Interviewer: The target is a gene transfer agent family protein from Candidatus Colimorpha enterica.

Target sequence: MTAADTKGLEIPDCVIPLCINGKEFRLYATSGLSDTLVALAEEAVRLSVLTKDGNRSSVTVKFLERAIDGILGDGAVDGIFGEREPDICGLCDIVTYIAAEFADYGKMRLDRMARIGGDAE

Starting nanobody, numbered sequentially along the chain: QVQLQESGGGLVQAGGSLRLSCAASGSISSSNSVGWYRQAPGKQREFVAISVDDETAYAGSVKGRFTISRDNAKNTVYLQMNSLEPEDTAVYYCNVFTRNGNYWGQGTQVTVSA

Predicted starting complex, target first:
């Protein structure tokens, strides 16, 4: 391939594609996302302890819905759940999925940089 | 980008009341989670109160004595603290969780003397 046939570099956006219940989302890997996800997980745990009698979680559900919509875009939770009422288990599964995909994205980028630097041994 | 500024802390005798205020530099809405946390010396920061979508919840140790409220038109969050006890002595922090991030104030000292 000659230089004239080389495609230009498209600098990739820091965007992580997600798929949740068949709905596609674009997670923007901003500099604050890691801190936001940690804070979300910590707050969800604190709220769960506060309401641990197992049946009073309207505040926890609302917190998770608003936080997820903030991360994925307004209306994301409604789109994911459709006609179903959001519940804590499903919302926590969404948070866990986002965190795992964000962690995998970071690991993938570190692995690529290590190969460029010759990190064989 | 939201900056938070707490005020209203101070020294009060047990049984007394204080009202904490938290002014936000940006717009906050009922869908944003707002809350109060506190940290006593040598302890981890602990949850006090939260408000989101007009729902509220409180730590068991303050339920019935503390009330979170907000005035979204003034971008201000309040914590009314009644029947204060020495165990309530701590630095109190305002927290706002928005689509753009999780924000904390600088804290305001509350000291409850016996």
């Amino acid at each position: 391939m000659t230089a004239a046939d080389t495609k230009g570099l498209e600098i990739p956006d820091c965007v992580i594609p997600l798929c949740i219940n068949g709905k596609e989302f674009r997670l923007y890997a901003t500099s604050g996302l890691s801190d936001t996800l940690v804070a979300l997980a910590e707050e969800a745990v604190r709220l769960s302890v506060l309401t641990k009698d197992g049946n009073r979680s309207s505040v926890t559900v609302k917190f998770l819905e608003r936080a997820i919509d903030g991360i994925l875009g307004d209306g994301a939770v409604d789109g994911i759940f459709g006609e179903r009422e959001p519940d804590i288990c499903g919302l926590c599964d969404i948070v866990t999925y986002i965190a795992a995909e964000f962690a995998d994205y970071g690991k993938m980028r570190l692995d690529r940089m290590a190969r460029i630097g010759g990190d064989a041994e | 980008q939201v900056q938070l500024q707490e005020s209203g802390g101070g020294l009060v005798q047990a049984g007394g009341s204080l009202r904490l205020s938290c002014a936000a530099s940006g717009s906050i809405s009922s869908s944003n989670s707002v809350g109060w946390y506190r940290q006593a010396p040598g302890k981890q920061r602990e949850f006090v109160a939260i408000s989101v979508d007009d729902e509220t919840a409180y730590a068991g140790s303050v339920k019935g004595r503390f009330t979170i409220s907000r005035d979204n038109a003034k971008n201000t969050v309040y914590l009314q603290m009644n029947s204060l006890e020495p165990e309530d002595t701590a630095v109190y922090y305002c927290n706002v969780f928005t689509r753009n991030g999780n924000y904390w104030g600088q804290g305001t000292q509350v000291t409850v003397s016996a």

Designer: However plausible they seem, all structures and binding effects here are computed, not measured.

Interviewer: Describe the change in predicted affinity from S to W at binder position 33.

Designer: Predicted affinity falls sharply. In the parent, S33 in CDR1 rests against target F63, whereas the mutant cannot be placed reliably. There may be too little room for tryptophan's large ring. The starting design remains the parent.

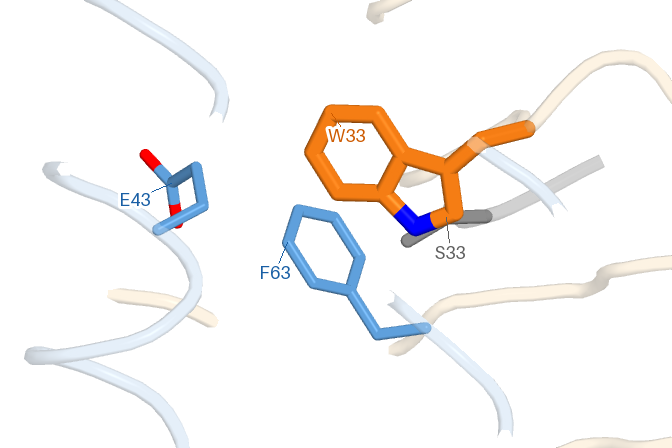
S to W at position 33 near target E43 and F63, with the old side chain gray, the new one orange and target residues blue. Throughout, dashed lines are the polar contacts of just the one model drawn; the text follows the consensus of the predictions, so the two can differ.

Interviewer: What happens to binding with A to V at position 57?

Designer: It is predicted to go down, so alanine stays. A57 in CDR2 touches target V59, and with valine the binding arrangement becomes uncertain. The branched side chain may crowd a contact that a methyl group already fills.

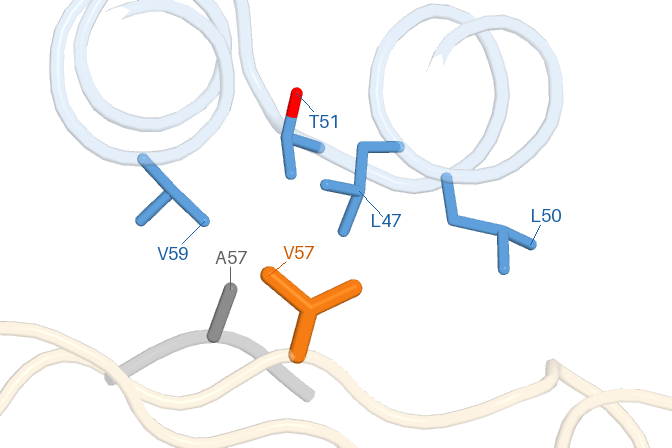
A to V at position 57, with target L47, L50, T51 and V59.

Interviewer: Is binding better after S to T at position 31, I to L at position 50 and V to W at position 52?

Designer: No, it is predicted to be far worse, and none is kept. In the parent, S31 in CDR1 meets target R66. In CDR2, I50 meets target L47 and V59, and V52 meets target K62, F63 and R66. The mutant has no dependable pose. Crowding by tryptophan is plausible, but the three effects cannot be separated.

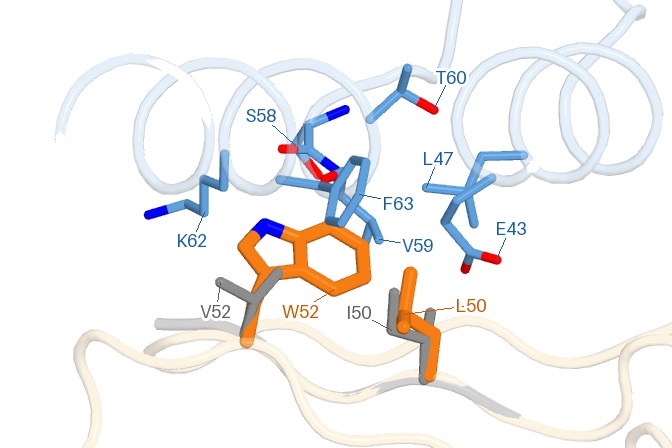
V to W at position 52 and I to L at position 50, laid onto the parent's pose near target L47, V59, K62 and F63.

Interviewer: What follows from D to G at position 53?

Designer: Decline, as modelled. Binder D53 in CDR2 forms a salt bridge with target R66 and lies against target K62. Glycine removes the negative charge and may loosen the loop, either of which could explain why the mutant's placement is unclear. Aspartate stays.

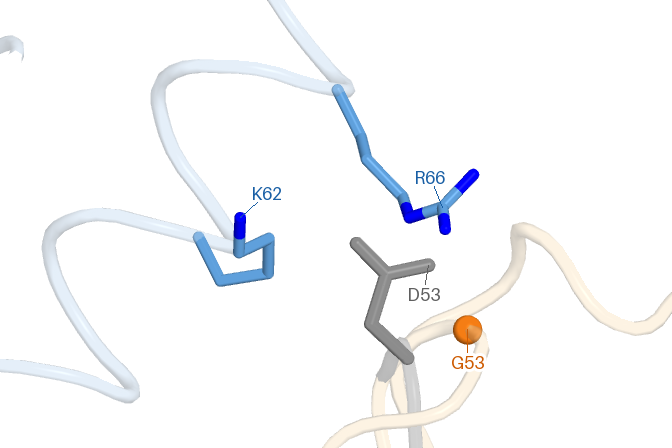
D to G at position 53, with target K62 and R66.

Interviewer: Does Y to T at position 58 reduce binding?

Designer: No, predicted binding holds. Y58 in CDR2 has no consistent target contact, and threonine only grazes target R56, while binder E55 loses its packing against target V59. The tyrosine ring seems to contribute little here, and the parent is unchanged.

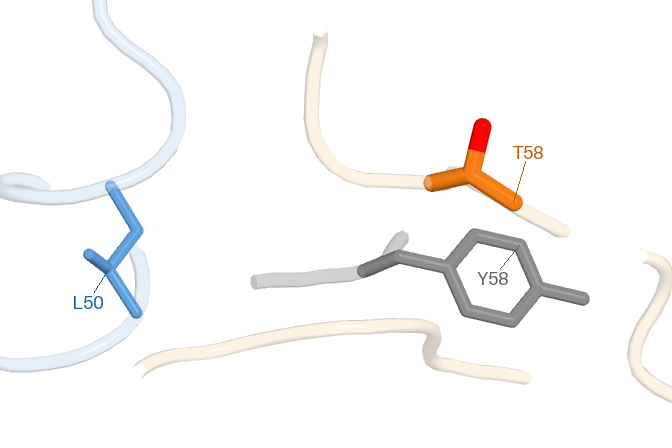
Y to T at position 58, with target L50.

Interviewer: Predict the consequence of N to I at position 32 for target engagement.

Designer: Stronger engagement is expected. N32 in CDR1 makes no lasting contact, but isoleucine reaches target F63, R66 and A67. A nonpolar side chain probably suits this patch of ring, methyl group and arginine stem. Elsewhere, binder Y37 gains a hydrogen bond to target R46, and binder A57 meets target T51. This mutant becomes the parent.

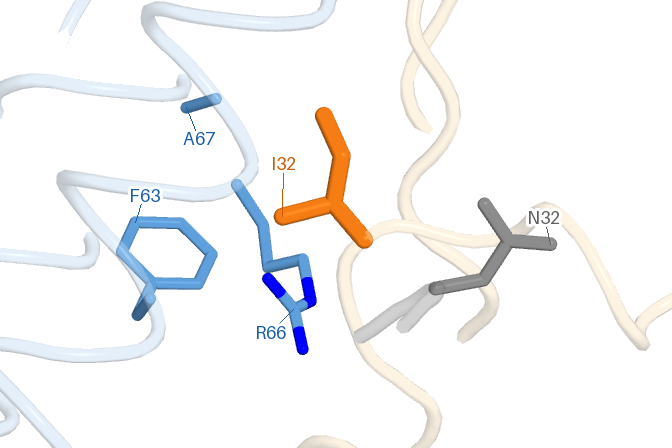
N to I at position 32, with target F63, R66 and A67.

Interviewer: How does predicted affinity change with I to P at position 32, V to I at position 52 and D to W at position 53?

Designer: It falls steeply, so the parent stands. No trustworthy pose emerges. Proline might distort CDR1, isoleucine might crowd valine's place against target K62 and F63, and tryptophan cannot form the salt bridge to target R66. Any of these could contribute.

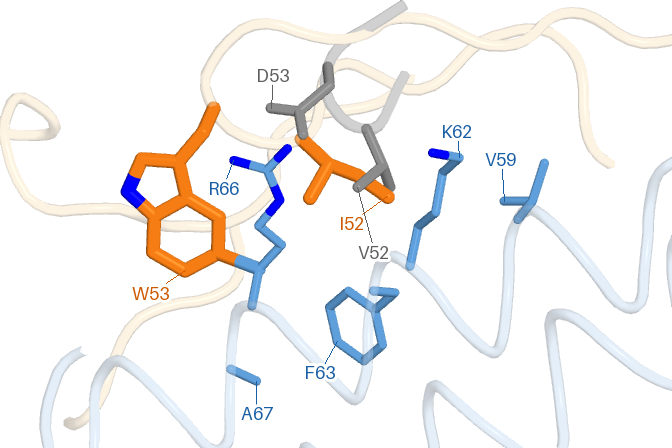
V to I at position 52 and D to W at position 53, near target K62, F63 and R66.

Interviewer: What happens to binding with I to V at position 32?

Designer: It is expected to stay put. Valine touches the same target residues, F63, R66 and A67, so the smaller hydrophobic group appears sufficient. Binder A57 loses its contact with target T51. The parent keeps isoleucine.

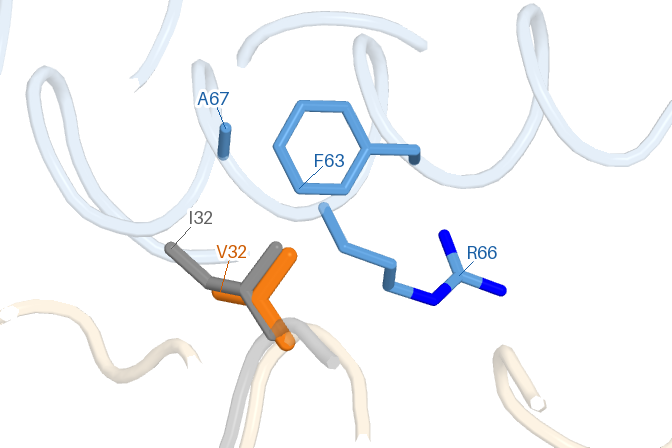
I to V at position 32, with target F63, R66 and A67.

Interviewer: Is binding better after V to E at position 52, or not?

Designer: Not better. The prediction is far worse, and valine stays. V52 sits against target K62 and F63, while the mutant has no convincing placement. Despite the positive residues nearby, burying a carboxylate beside a phenyl ring is probably costly.

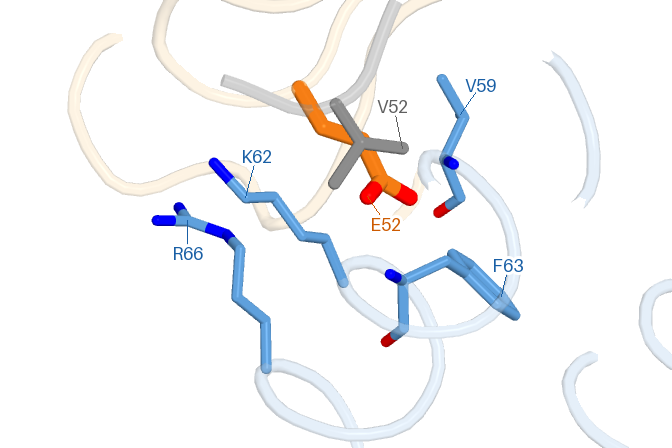
V to E at position 52, with target V59, K62, F63 and R66.

Interviewer: Sum up the binding consequence of I to W at position 32.

Designer: Predicted improvement. Tryptophan retains target F63, R66 and A67 and extends to T36, G70 and I71. This broader, largely nonpolar coverage seems to outweigh losses elsewhere, including the hydrogen bond from binder Y37 to target R46. Binder I50 also gains contact with target V59. W32 is carried forward.

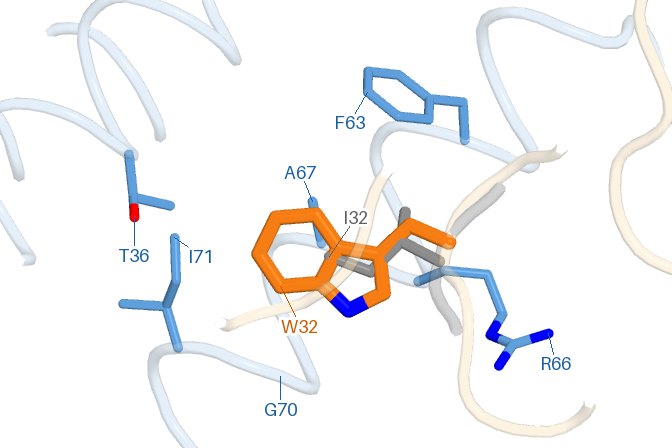
I to W at position 32, with target T36, F63, R66, A67, G70 and I71.

Interviewer: Does combining T to Y at position 56, A to G at position 57 and F to Y at position 97 reduce binding?

Designer: Yes, it reduces predicted binding, and all are dropped. In CDR2, T56 brushes target V59 and A57 rests on it, but neither replacement holds a contact. In CDR3, Y97 gains a hydrogen bond to target E43 while losing phenylalanine's contacts with target A39 and L40. The new bond may not repay the lost packing, though no single mutation can be blamed.

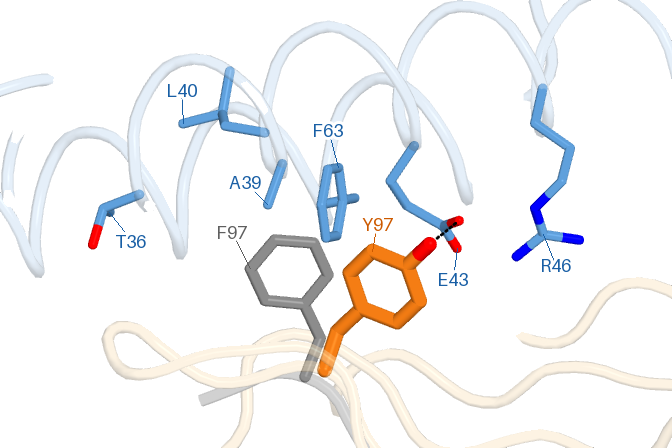
F to Y at position 97, near target A39, L40, E43 and F63.

Interviewer: Predict engagement after W to F at position 32 and F to I at position 97.

Designer: It is expected to strengthen, making this the parent. F32 keeps tryptophan's contacts except target F63. I97 keeps target A39 and F63 but releases L40 and E43. The binder backbone gains hydrogen bonds, from S29 to target R66 and from T98 to target T36. Together, the smaller side chains may let the loops settle closer.

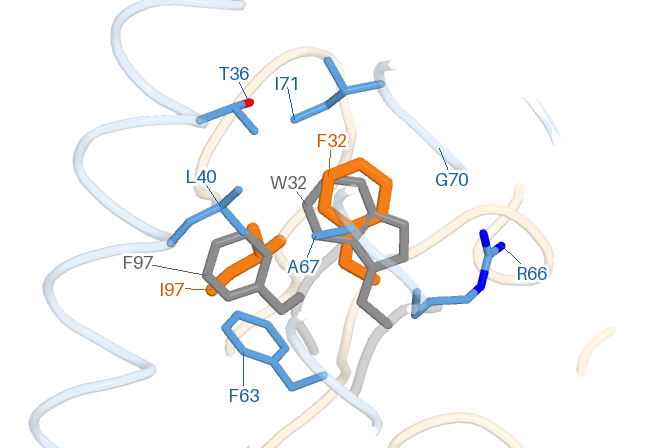
W to F at position 32 and F to I at position 97, near target T36, L40, F63, R66 and I71.

Interviewer: Describe predicted affinity after S to Y at position 31, I to V at position 97 and N to F at position 100.

Designer: It falls a long way, so the parent is retained. Binder S31 has a backbone hydrogen bond to target R66, which Y31 merely skims. V97 keeps isoleucine's contacts and adds target E43, while position 100 in CDR3 touches only lightly either way. Binder F32 trades target T36 and I71 for F63. The loops may shift unfavorably, but the responsible mutation is unclear.

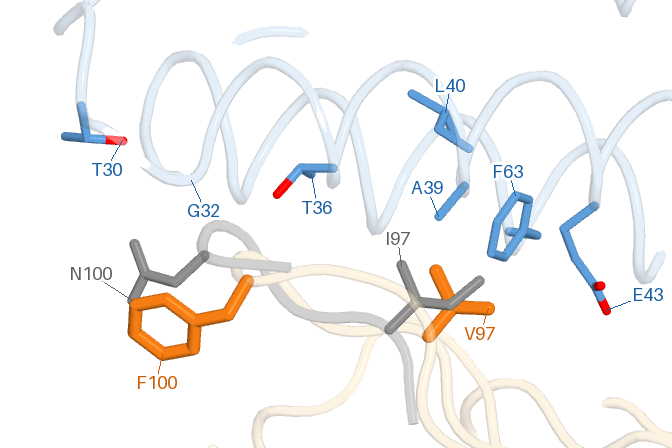
I to V at position 97 and N to F at position 100, near target T30, T36, A39, E43 and F63.

Interviewer: What happens to binding with F to I at position 32?

Designer: It is predicted to go up, and this becomes the parent. Isoleucine exchanges target T36, G70 and I71 for L40 and F63, keeping R66 and A67. Binder I50, V52 and D53 gain contacts with target F63, R66 and K62 respectively, although binder S30 and R99 lose hydrogen bonds. With I97 present, a compact residue may seat more deeply, so the preferred size probably depends on its neighbors.

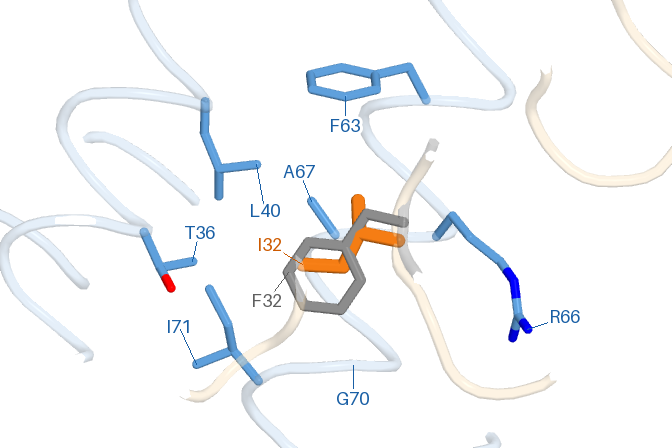
F to I at position 32, near target L40, F63, R66 and A67.

Interviewer: Is binding better after S to G at position 33, Y to W at position 58 and R to P at position 99?

Designer: Better in the prediction, yes, and all are kept. G33 gives up serine's contact with target F63. W58 retains a backbone hydrogen bond to target N55 and adds packing there. P99 touches target I71 as well as G70, which arginine already reaches. New hydrogen bonds join binder K63 to the backbone of target D53, and binder N100 to target T30. Proline may stiffen CDR3, but the gain belongs to the combination.

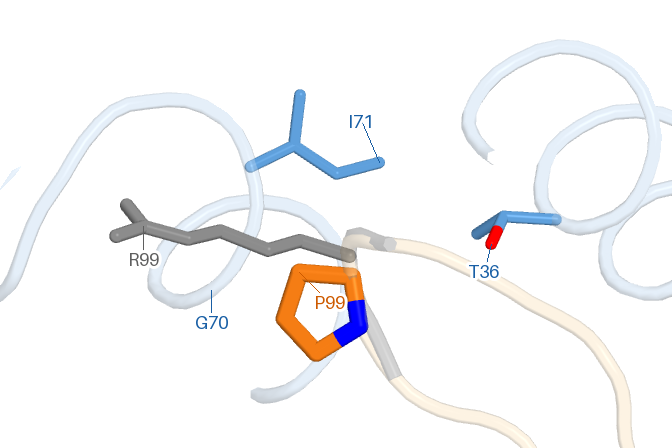
R to P at position 99, with target T36, G70 and I71.

Interviewer: Briefly, what follows from I to D at position 32, E to S at position 55 and T to N at position 56?

Designer: A large predicted decline, so none is kept. D32 loses isoleucine's packing against target L40, F63, R66 and A67. In CDR2, S55 hydrogen bonds to target K62 but lacks glutamate's bond to target S58 and its surrounding packing. Position 56 remains marginal. Charge on the nonpolar patch is a likely cause, though it is not tested alone.

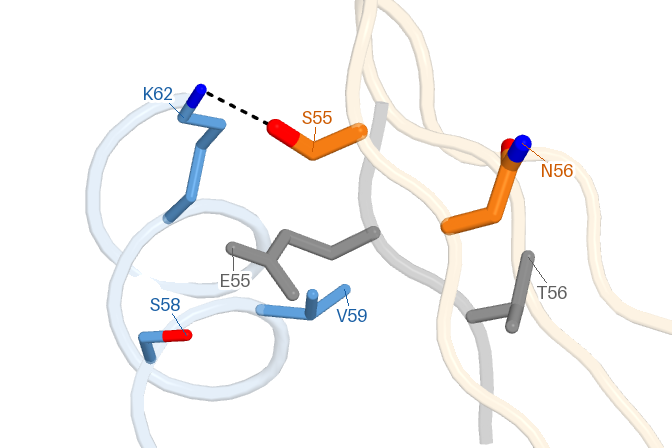
E to S at position 55 and T to N at position 56, with target S58, V59 and K62.

Interviewer: Which design comes out best overall?

Designer: The current parent, carrying I32, G33, W58, I97 and P99. Its predicted binding is far better than the starting design's, and its interface is modelled with confidence.

Final sequence: QVQLQESGGGLVQAGGSLRLSCAASGSISSSIGVGWYRQAPGKQREFVAISVDDETAWAGSVKGRFTISRDNAKNTVYLQMNSLEPEDTAVYYCNVITPNGNYWGQGTQVTVSA

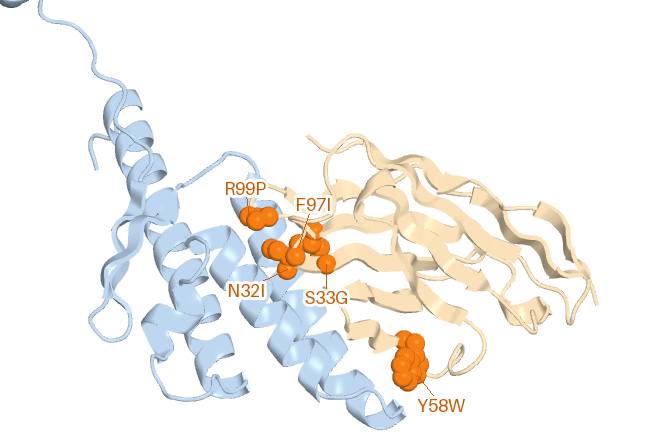
The whole final complex, with the target pale blue, the binder pale orange and side chains that differ from the start as orange spheres.

Interviewer: What does this target want from a binder?

Designer: The predictions favor hydrophobic packing around target F63, supplied by binder I32, I50, V52 and I97. Position 32 accepts several nonpolar sizes, with isoleucine preferred to phenylalanine alongside I97.

Around that center, they favor matched polar groups: an acid at binder position 53 for target R66, binder E55 for target S58, and framework Y37 for target E43 and R46. The binder backbone adds hydrogen bonds from CDR1 to target R66 and from CDR3 to target T36. Binder G33, W58 and P99 are favored as a set.

In the binder, the predictions argue against great bulk at position 33, valine in place of A57, a negative charge at 52 and loss of the aspartate at 53. Aspartate or proline at 32 also looks risky, although that evidence comes only from combined mutations.